Target, a CBS domain-containing protein from Rhodanobacteraceae: MQVHKLCTHQVVSVSPAASVTEAARLMRQRHVGMLVVVEQPNGERIPVGVLTDRDIVIQVVAPEVPCAQLRVDEVMTRDPATCSHDELLLDAVARMRTHGVRRLPVLNAKGGLCGLLSLDDIYGALGVYLQEMSRALVRGQVREMEARP

Starting nanobody (VHH), numbered sequentially along its chain: QVQLVETGGGLVQTGGSLRLSCKASGRTFSIYAMGWFRQAPGKERDFVAKISSRSGRTTYADSVKGRFTISRDNASNMVYLLMNNLKPEDTAVYYCAAIVGKAGVGRYPQWYDYWGQGTQVTVSS

Here is the predicted structure of the unmutated complex.
């Protein structure tokens, strides 16, 4: 199974020059805990970082750093681990484990941002499979009971 | 706990060079990001440079970029600031500081958990 079949395709992103306050508002408005930080040198959205709500708590709120003029590029995690849209899902999951991350930005063939793969999405897909396998098991039992011995 | 002691300050002429040293004592030095700040009379404490704990990545204030170099020696628990092409505006008390946790680019003093007592650098014209 390739990454693009399970990833979220509408990825919330932000400029490195945006303020942390703007990023926090975007997280609230879009109901996400992470933003991919992108530059657009040639019209492609090139990931240069990631910013999470936890980054804001730990680096801004807890130390009481002045927030009003703080930019995303001053607190973001630079050079994030990424995956290709066409790579095997298990290879991307292994990369999450190796880098200690629960999400990977997904890149198209041009290196542009085209999705976000999360462990939550993967767990959701596995749950659907478990439900379908359970239904197949029950259906087999019903068919056996309906058949004349 | 970490104790930080700066040495190497002094008087130097414009265009000269000076190397500051910061000796860290206490718990494992290699896990701390380290930075230098400076404070001129009547001014706030300004960021100079930071060096990361794991990657060794460096960050510099724009005013010192290309002239100052931060480095560290984990074996001796030392952080250094090599200051070249010194200018009168570099005159200040220089402070070594340490971060235990995650911090941004390190330019805000609020990110730093431990501080030295400072060493005076005076650049004469």
């Amino acid at each position: 199974m390739q990454v693009h079949k399970l990833c979220t395709h509408q990825v919330v992103s932000v400029s490195p020059a945006a303020s942390v306050t703007e990023a926090a508002r975007l997280m609230r408005q879009r109901h996400v805990g992470m933003l991919v930080v992108v530059e657009q040198p040639n019209g492609e959205r090139i990931p240069v970082g990631v910013l999470t709500d936890r980054d804001i708590v730990i680096q801004v709120v807890a130390p009481e750093v002045p927030c009003a003029q703080l930019r995303v590029d001053e607190v973001m995690t630079r050079d994030p681990a990424t995956c290709s849209h066409d790579e095997l899902l298990l290879d991307a999951v292994a990369r999450m484990r190796t880098h200690g991350v629960r999400r990977l930005p997904v890149l198209n063939a041009k290196g542009g941002l085209c999705g976000l793969l999360s462990l939550d999405d993967i767990y959701g897909a596995l749950g659907v499979y478990l439900q379908e396998m359970s239904r197949a098991l029950v259906r087999g039992q019903v068919r056996e009971m309906e058949a004349r011995p | 706990q970490v104790q930080l002691v700066e040495t190497g300050g002094g008087l130097v002429q414009t265009g000269g060079s000076l190397r500051l040293s910061c000796k860290a004592s206490g718990r494992t030095f290699s896990i701390y990001a380290m930075g230098w700040f400076r404070q001129a009379p009547g001014k706030e404490r300004d960021f100079v440079a930071k060096i990361s704990s794991r990657s060794g990545r460096t960050t510099y204030a724009d005013s010192v970029k290309g002239r100052f170099t931060i480095s560290r020696d984990n074996a001796s628990n030392m952080v250094y600031l090599l200051m070249n092409n010194l200018k009168p505006e570099d005159t200040a008390v220089y402070y070594c500081a340490a971060i235990v946790g995650k911090a941004g680019v390190g330019r805000y003093p609020q990110w730093y958990d431990y501080w030295g007592q400072g060493t005076q650098v005076t650049v004469s014209s």

Nothing here is measured: the structures are computed, and every binding outcome is inferred from them.

## Candidate 1: Gln110Trp

Gln110Trp, in the binder's CDR3, is predicted to weaken binding greatly. The glutamine only brushes the target loop from Pro63 to Pro66, and with tryptophan the complex cannot be modelled reliably. A bulky indole may not fit beside this loop. The starting design remains the reference.

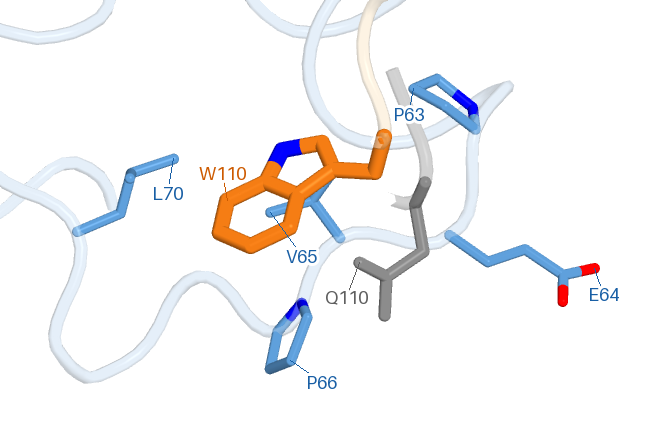
Gln110Trp beside target Pro63 to Pro66 and Leu70, with the old side chain gray, the new one orange and target residues blue. These views use one predicted model apiece and draw its polar contacts as dashes; the discussion ignores those that don't recur across predictions.

## Candidate 2: Arg57Ser and Val105Gly

Together, Arg57Ser in CDR2 and Val105Gly in CDR3 are predicted to strengthen binding. Arg57 grazes target Asp79, whereas serine makes no lasting contact. Glycine gives up valine's packing against target Glu74 but keeps the backbone-to-backbone hydrogen bond to it, which needs no side chain. The contacts do not explain the gain, and neither mutation can be credited alone. This becomes the reference.

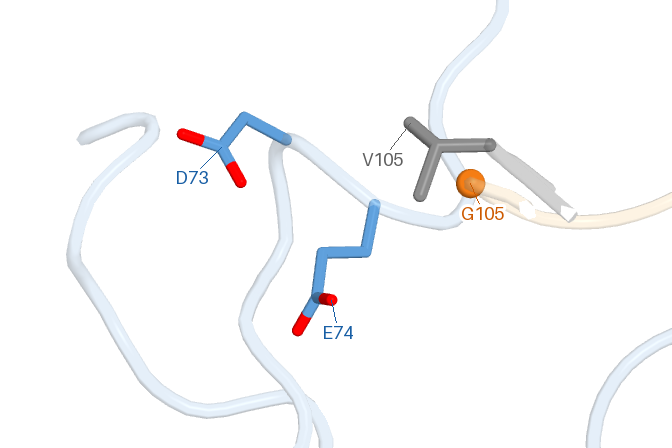
Val105Gly near target Asp73 and Glu74.

## Candidate 3: Ala103Asp

Ala103Asp in CDR3 is predicted to strengthen binding. Alanine only skims target Gln59, while aspartate rests against target Arg78 and hydrogen-bonds to its backbone. A short carboxylate is a good acceptor for a backbone NH, and the nearby positive charge may also suit it. The mutation is carried into the new reference.

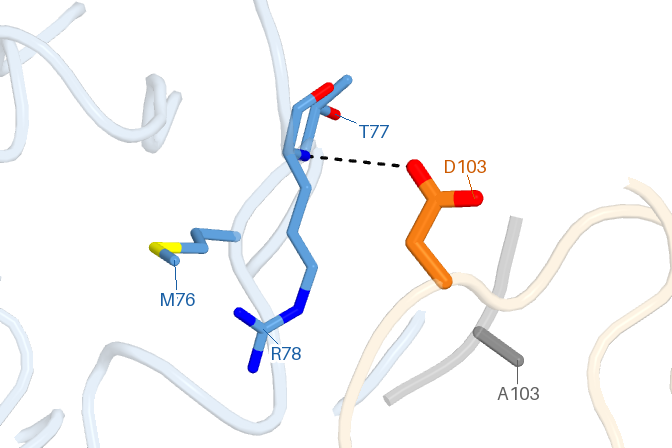
Ala103Asp by target Met76, Thr77 and Arg78, with the old binder laid onto the new pose.

## Candidate 4: Ile99Gly and Val100Asp

Predicted binding weakens sharply with Ile99Gly and Val100Asp. Neither CDR3 position contacts the target steadily, before or after. Yet binder Lys102 trades its hydrogen bonds to target Gln59 and the Glu74 backbone for a salt bridge with Asp55. Removing hydrophobic side chains and adding a charge may reshape the loop from its base. The reference stands.

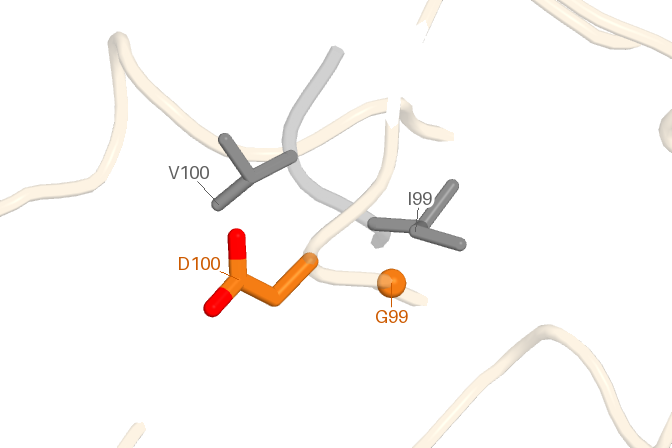
Ile99Gly and Val100Asp, with no target residue close enough to draw.

## Candidate 5: Gly105Phe and Tyr108Ser

Gly105Phe with Tyr108Ser is predicted to weaken binding severely, leaving no dependable pose. In the reference, Gly105 lightly touches target Asp73 and Glu74, and the ring of CDR3 Tyr108 lies against target Val65, Pro66 and Leu70. Serine is too small and polar to cover that hydrophobic patch, while phenylalanine may crowd the acidic pair. Either could be responsible, and both are dropped.

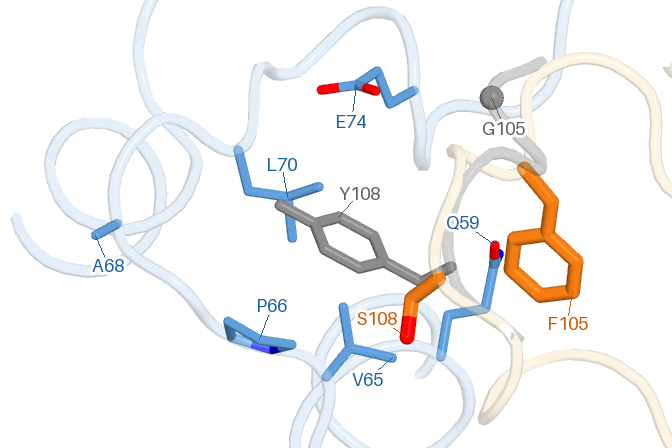
Tyr108Ser and Gly105Phe laid onto the earlier pose, near target Val65, Pro66, Leu70 and Glu74.

## Candidate 6: Arg54Asn and Tyr108Thr

Arg54Asn and Tyr108Thr are also predicted to weaken binding greatly, with no trustworthy placement of the binder. Arg54, in CDR2, has no stable target contact to lose. Suspicion therefore falls on threonine, which lacks the reach and flat face that tyrosine offers target Val65, Pro66 and Leu70. The reference is unchanged.

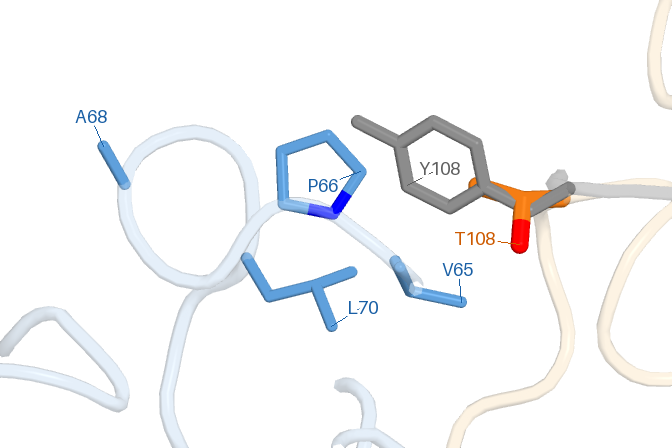
Tyr108Thr facing target Val65, Pro66, Ala68 and Leu70.

## Candidate 7: Arg54His and Gly105Arg

The pair Arg54His and Gly105Arg is predicted to weaken binding. Position 54 still makes no steady contact. Arg105 leans on target Glu74 more than glycine does, but brings a positive charge close to target Arg71, and binder Lys102 loses its hydrogen bond to the Glu74 backbone. Repulsion may outweigh the added packing. Neither mutation is kept.

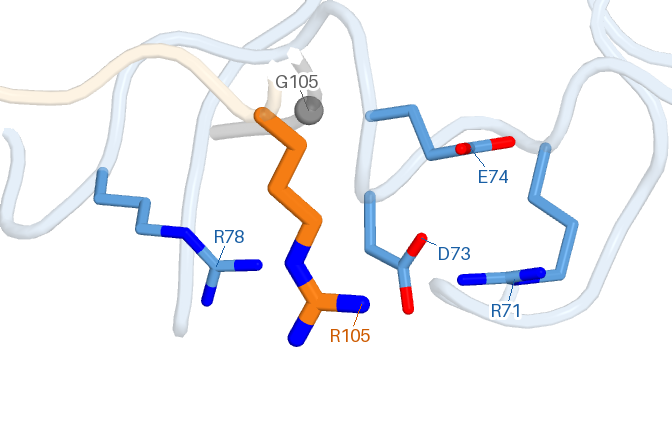
Gly105Arg among target Arg71, Asp73, Glu74 and Arg78.

## Candidate 8: Arg54Ser and Asp103Ala

Binding is predicted to weaken with Arg54Ser and Asp103Ala. Ser54 makes no lasting contact, and Ala103 gives up the hold on target Arg78, merely grazing Gln59. Binder Lys102 switches from target Gln59 and Glu74 to Asp55 and Thr77, and Gly105 recovers its backbone bond to Glu74. These gains apparently do not make up for the aspartate, in keeping with candidate 3. The reference stays.

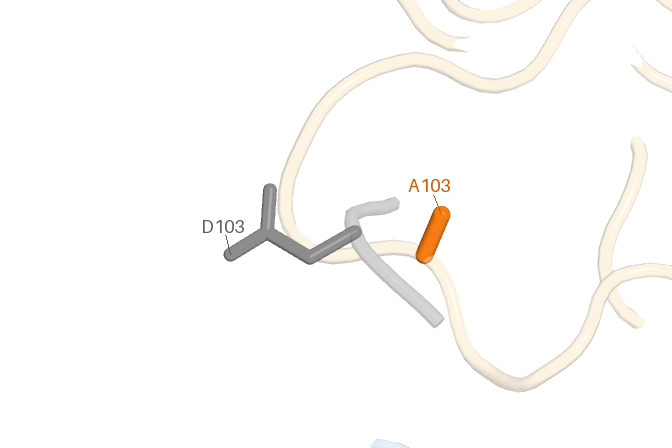
Asp103Ala with the old binder laid onto the new pose and no target residue close enough to draw.

## Candidate 9: Lys102Ser and Trp111Asn

Lys102Ser and Trp111Asn are predicted to weaken binding drastically, and the pose becomes uncertain. In the reference CDR3, Lys102 reaches target Gln59 and the Glu74 backbone, while Trp111 covers Val65 and Leu70 and hydrogen-bonds to the Gln59 backbone. Serine lacks lysine's length and charge, and asparagine lacks tryptophan's nonpolar surface. Their separate costs are unknown, and both are discarded.

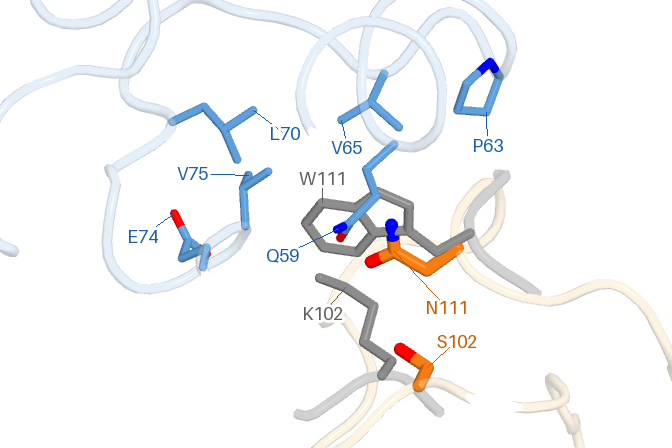
Trp111Asn and Lys102Ser laid onto the earlier pose, near target Gln59, Val65, Leu70 and Glu74.

## Candidate 10: Asp103Ala and Tyr108Leu

A large weakening is predicted for Asp103Ala with Tyr108Leu, which yields no reliable complex. Alanine removes the group that bonds to target Arg78, but candidate 8 holds a pose despite that. This points toward leucine, suggesting that hydrophobicity alone is not enough against target Val65, Pro66 and Leu70. The reference is retained.

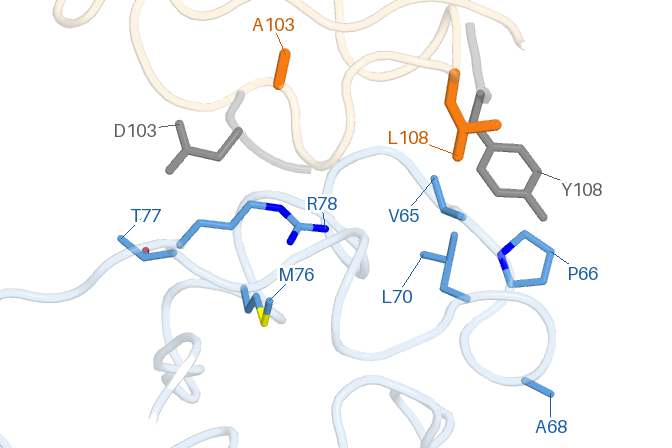
Tyr108Leu and Asp103Ala with target Val65, Pro66, Leu70 and Met76 to Arg78.

## Candidate 11: Gln110Ala

Gln110Ala is predicted to weaken binding. Both glutamine and alanine sit against target Pro63, and binder Trp111 now touches that proline too, so the contacts give no clear reason. Taken with candidate 1, the result suggests a preference for a medium-sized or polar side chain here. Glutamine stays.

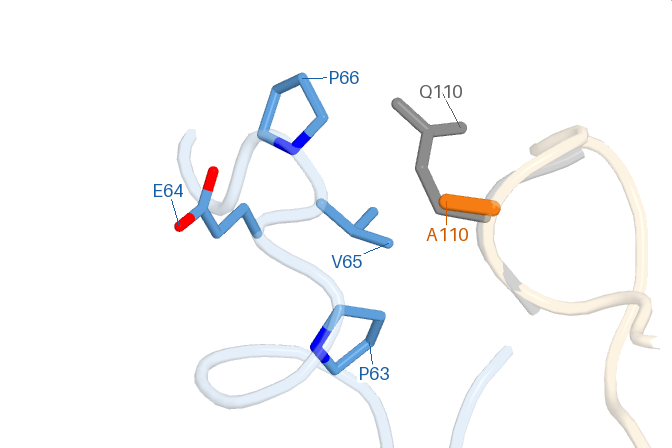
Gln110Ala beside target Pro63, Glu64, Val65 and Pro66.

## Candidate 12: Asp103Gln and Tyr108Trp

With Asp103Gln and Tyr108Trp, predicted binding is much weaker. Trp108 still covers target Val65, Pro66 and Leu70 and extends to Gln69. Gln103, however, leaves target Arg78 and only brushes Ile58 and Gln59, while binder Lys102 loses its bonds to Gln59 and Glu74. The larger ring may displace the loop, though its effect cannot be separated from losing the aspartate. Neither is adopted.

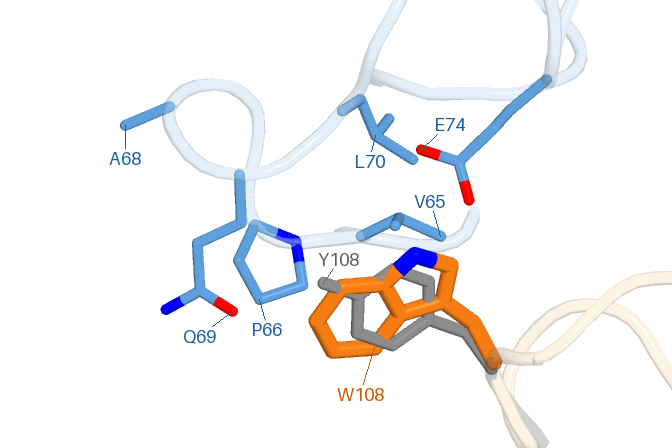
Tyr108Trp against target Val65, Pro66, Gln69 and Leu70.

## Candidate 13: Gly105Pro and Tyr108Gly

Gly105Pro plus Tyr108Gly is predicted to weaken binding heavily, and no credible pose emerges. Glycine at 108 has nothing to lay over target Val65, Pro66 and Leu70. Proline at 105 restricts the backbone and removes its NH beside target Asp73 and Glu74. Both changes plausibly contribute, and the reference holds.

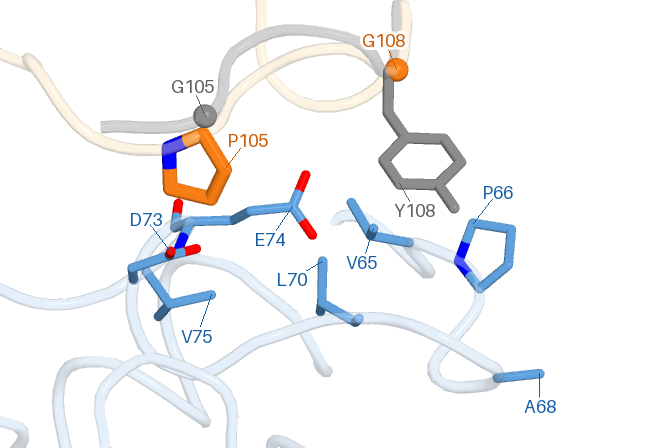
Tyr108Gly and Gly105Pro laid onto the earlier pose, near target Val65, Pro66, Leu70, Asp73 and Glu74.

## Candidate 14: Asp103Asn and Tyr108Phe

Asp103Asn and Tyr108Phe are predicted to weaken binding. Phenylalanine preserves the packing with target Val65, Pro66 and Leu70. Asparagine loses Arg78 and only skims target Gln59 and Val75 to Thr77, and binder Lys102 again loses its bonds to Gln59 and Glu74. The missing negative charge is a plausible cause, although tyrosine's hydroxyl may matter too. The reference is kept.

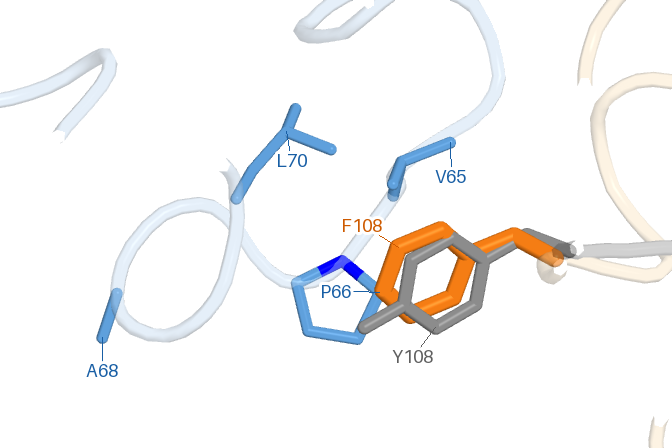
Tyr108Phe against target Val65, Pro66, Ala68 and Leu70.

## Candidate 15: Ile99Gly and Gly101Val

Ile99Gly and Gly101Val are predicted to strengthen binding. Position 99 remains without steady contact, and Val101 just reaches target Gln59, which glycine does not. Binder Lys102 exchanges its hydrogen bonds to Gln59 and Glu74 for a salt bridge with target Asp55 and packing against Gln59 and Val75. That bridge also appears in weaker candidates, so the packing, perhaps aided by a stiffer loop, may matter more. Since candidate 4 shares Ile99Gly, Val100Asp is the likelier cause of that earlier loss. Both mutations are carried forward.

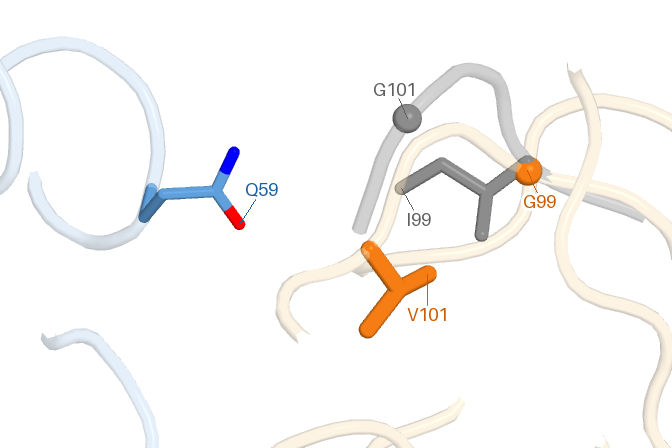
Gly101Val and Ile99Gly near target Gln59, with the old binder laid onto the new pose.

## What the predictions favor

Candidate 15 is the best design overall. It carries Arg57Ser, Ile99Gly, Gly101Val, Ala103Asp and Val105Gly, has a confidently modelled interface, and is predicted to bind far better than the start.

Final sequence: QVQLVETGGGLVQTGGSLRLSCKASGRTFSIYAMGWFRQAPGKERDFVAKISSRSGSTTYADSVKGRFTISRDNASNMVYLLMNNLKPEDTAVYYCAAGVVKDGGGRYPQWYDYWGQGTQVTVSS

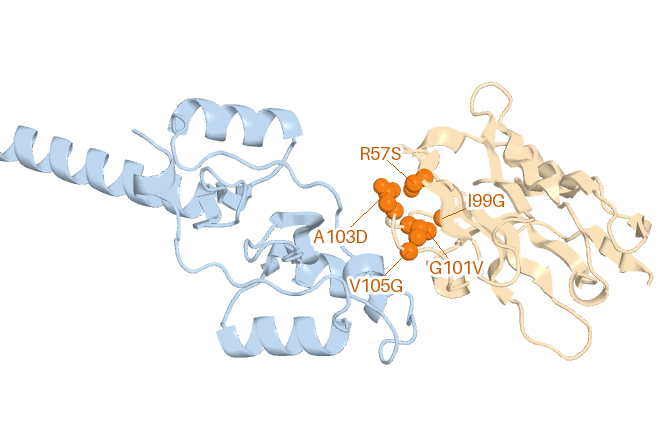
The final complex, with the target pale blue, the binder pale orange and side chains that differ from the start as orange spheres.

CDR3 carries the interface. Over target Val65, Pro66 and Leu70, the predictions favor aromatic side chains: Tyr108, joined by Trp111, which also hydrogen-bonds to Gln59. Only aromatics at 108 retain a reliable pose, though every replacement there comes with another mutation. Binder Gln110 suits the neighboring target Pro63 and Val65.

The polar surface calls for long, positive side chains at two binder positions. Lys102 pairs with target Asp55 and hydrogen-bonds to Thr77. Arg107, never varied, pairs with target Glu74 and bonds to the Gln69 backbone despite lying near Arg71. Glycine suits binder position 105, where the backbone engages Glu74. Aspartate is favored at 103, although its Arg78 contact is not among those defining the final pose.

The predictions argue against small or aliphatic residues at 108, tryptophan or alanine at 110, and shortening Lys102 and Trp111 together. More tentatively, they disfavor aspartate at 100 and a bulky, rigid or positive residue at 105.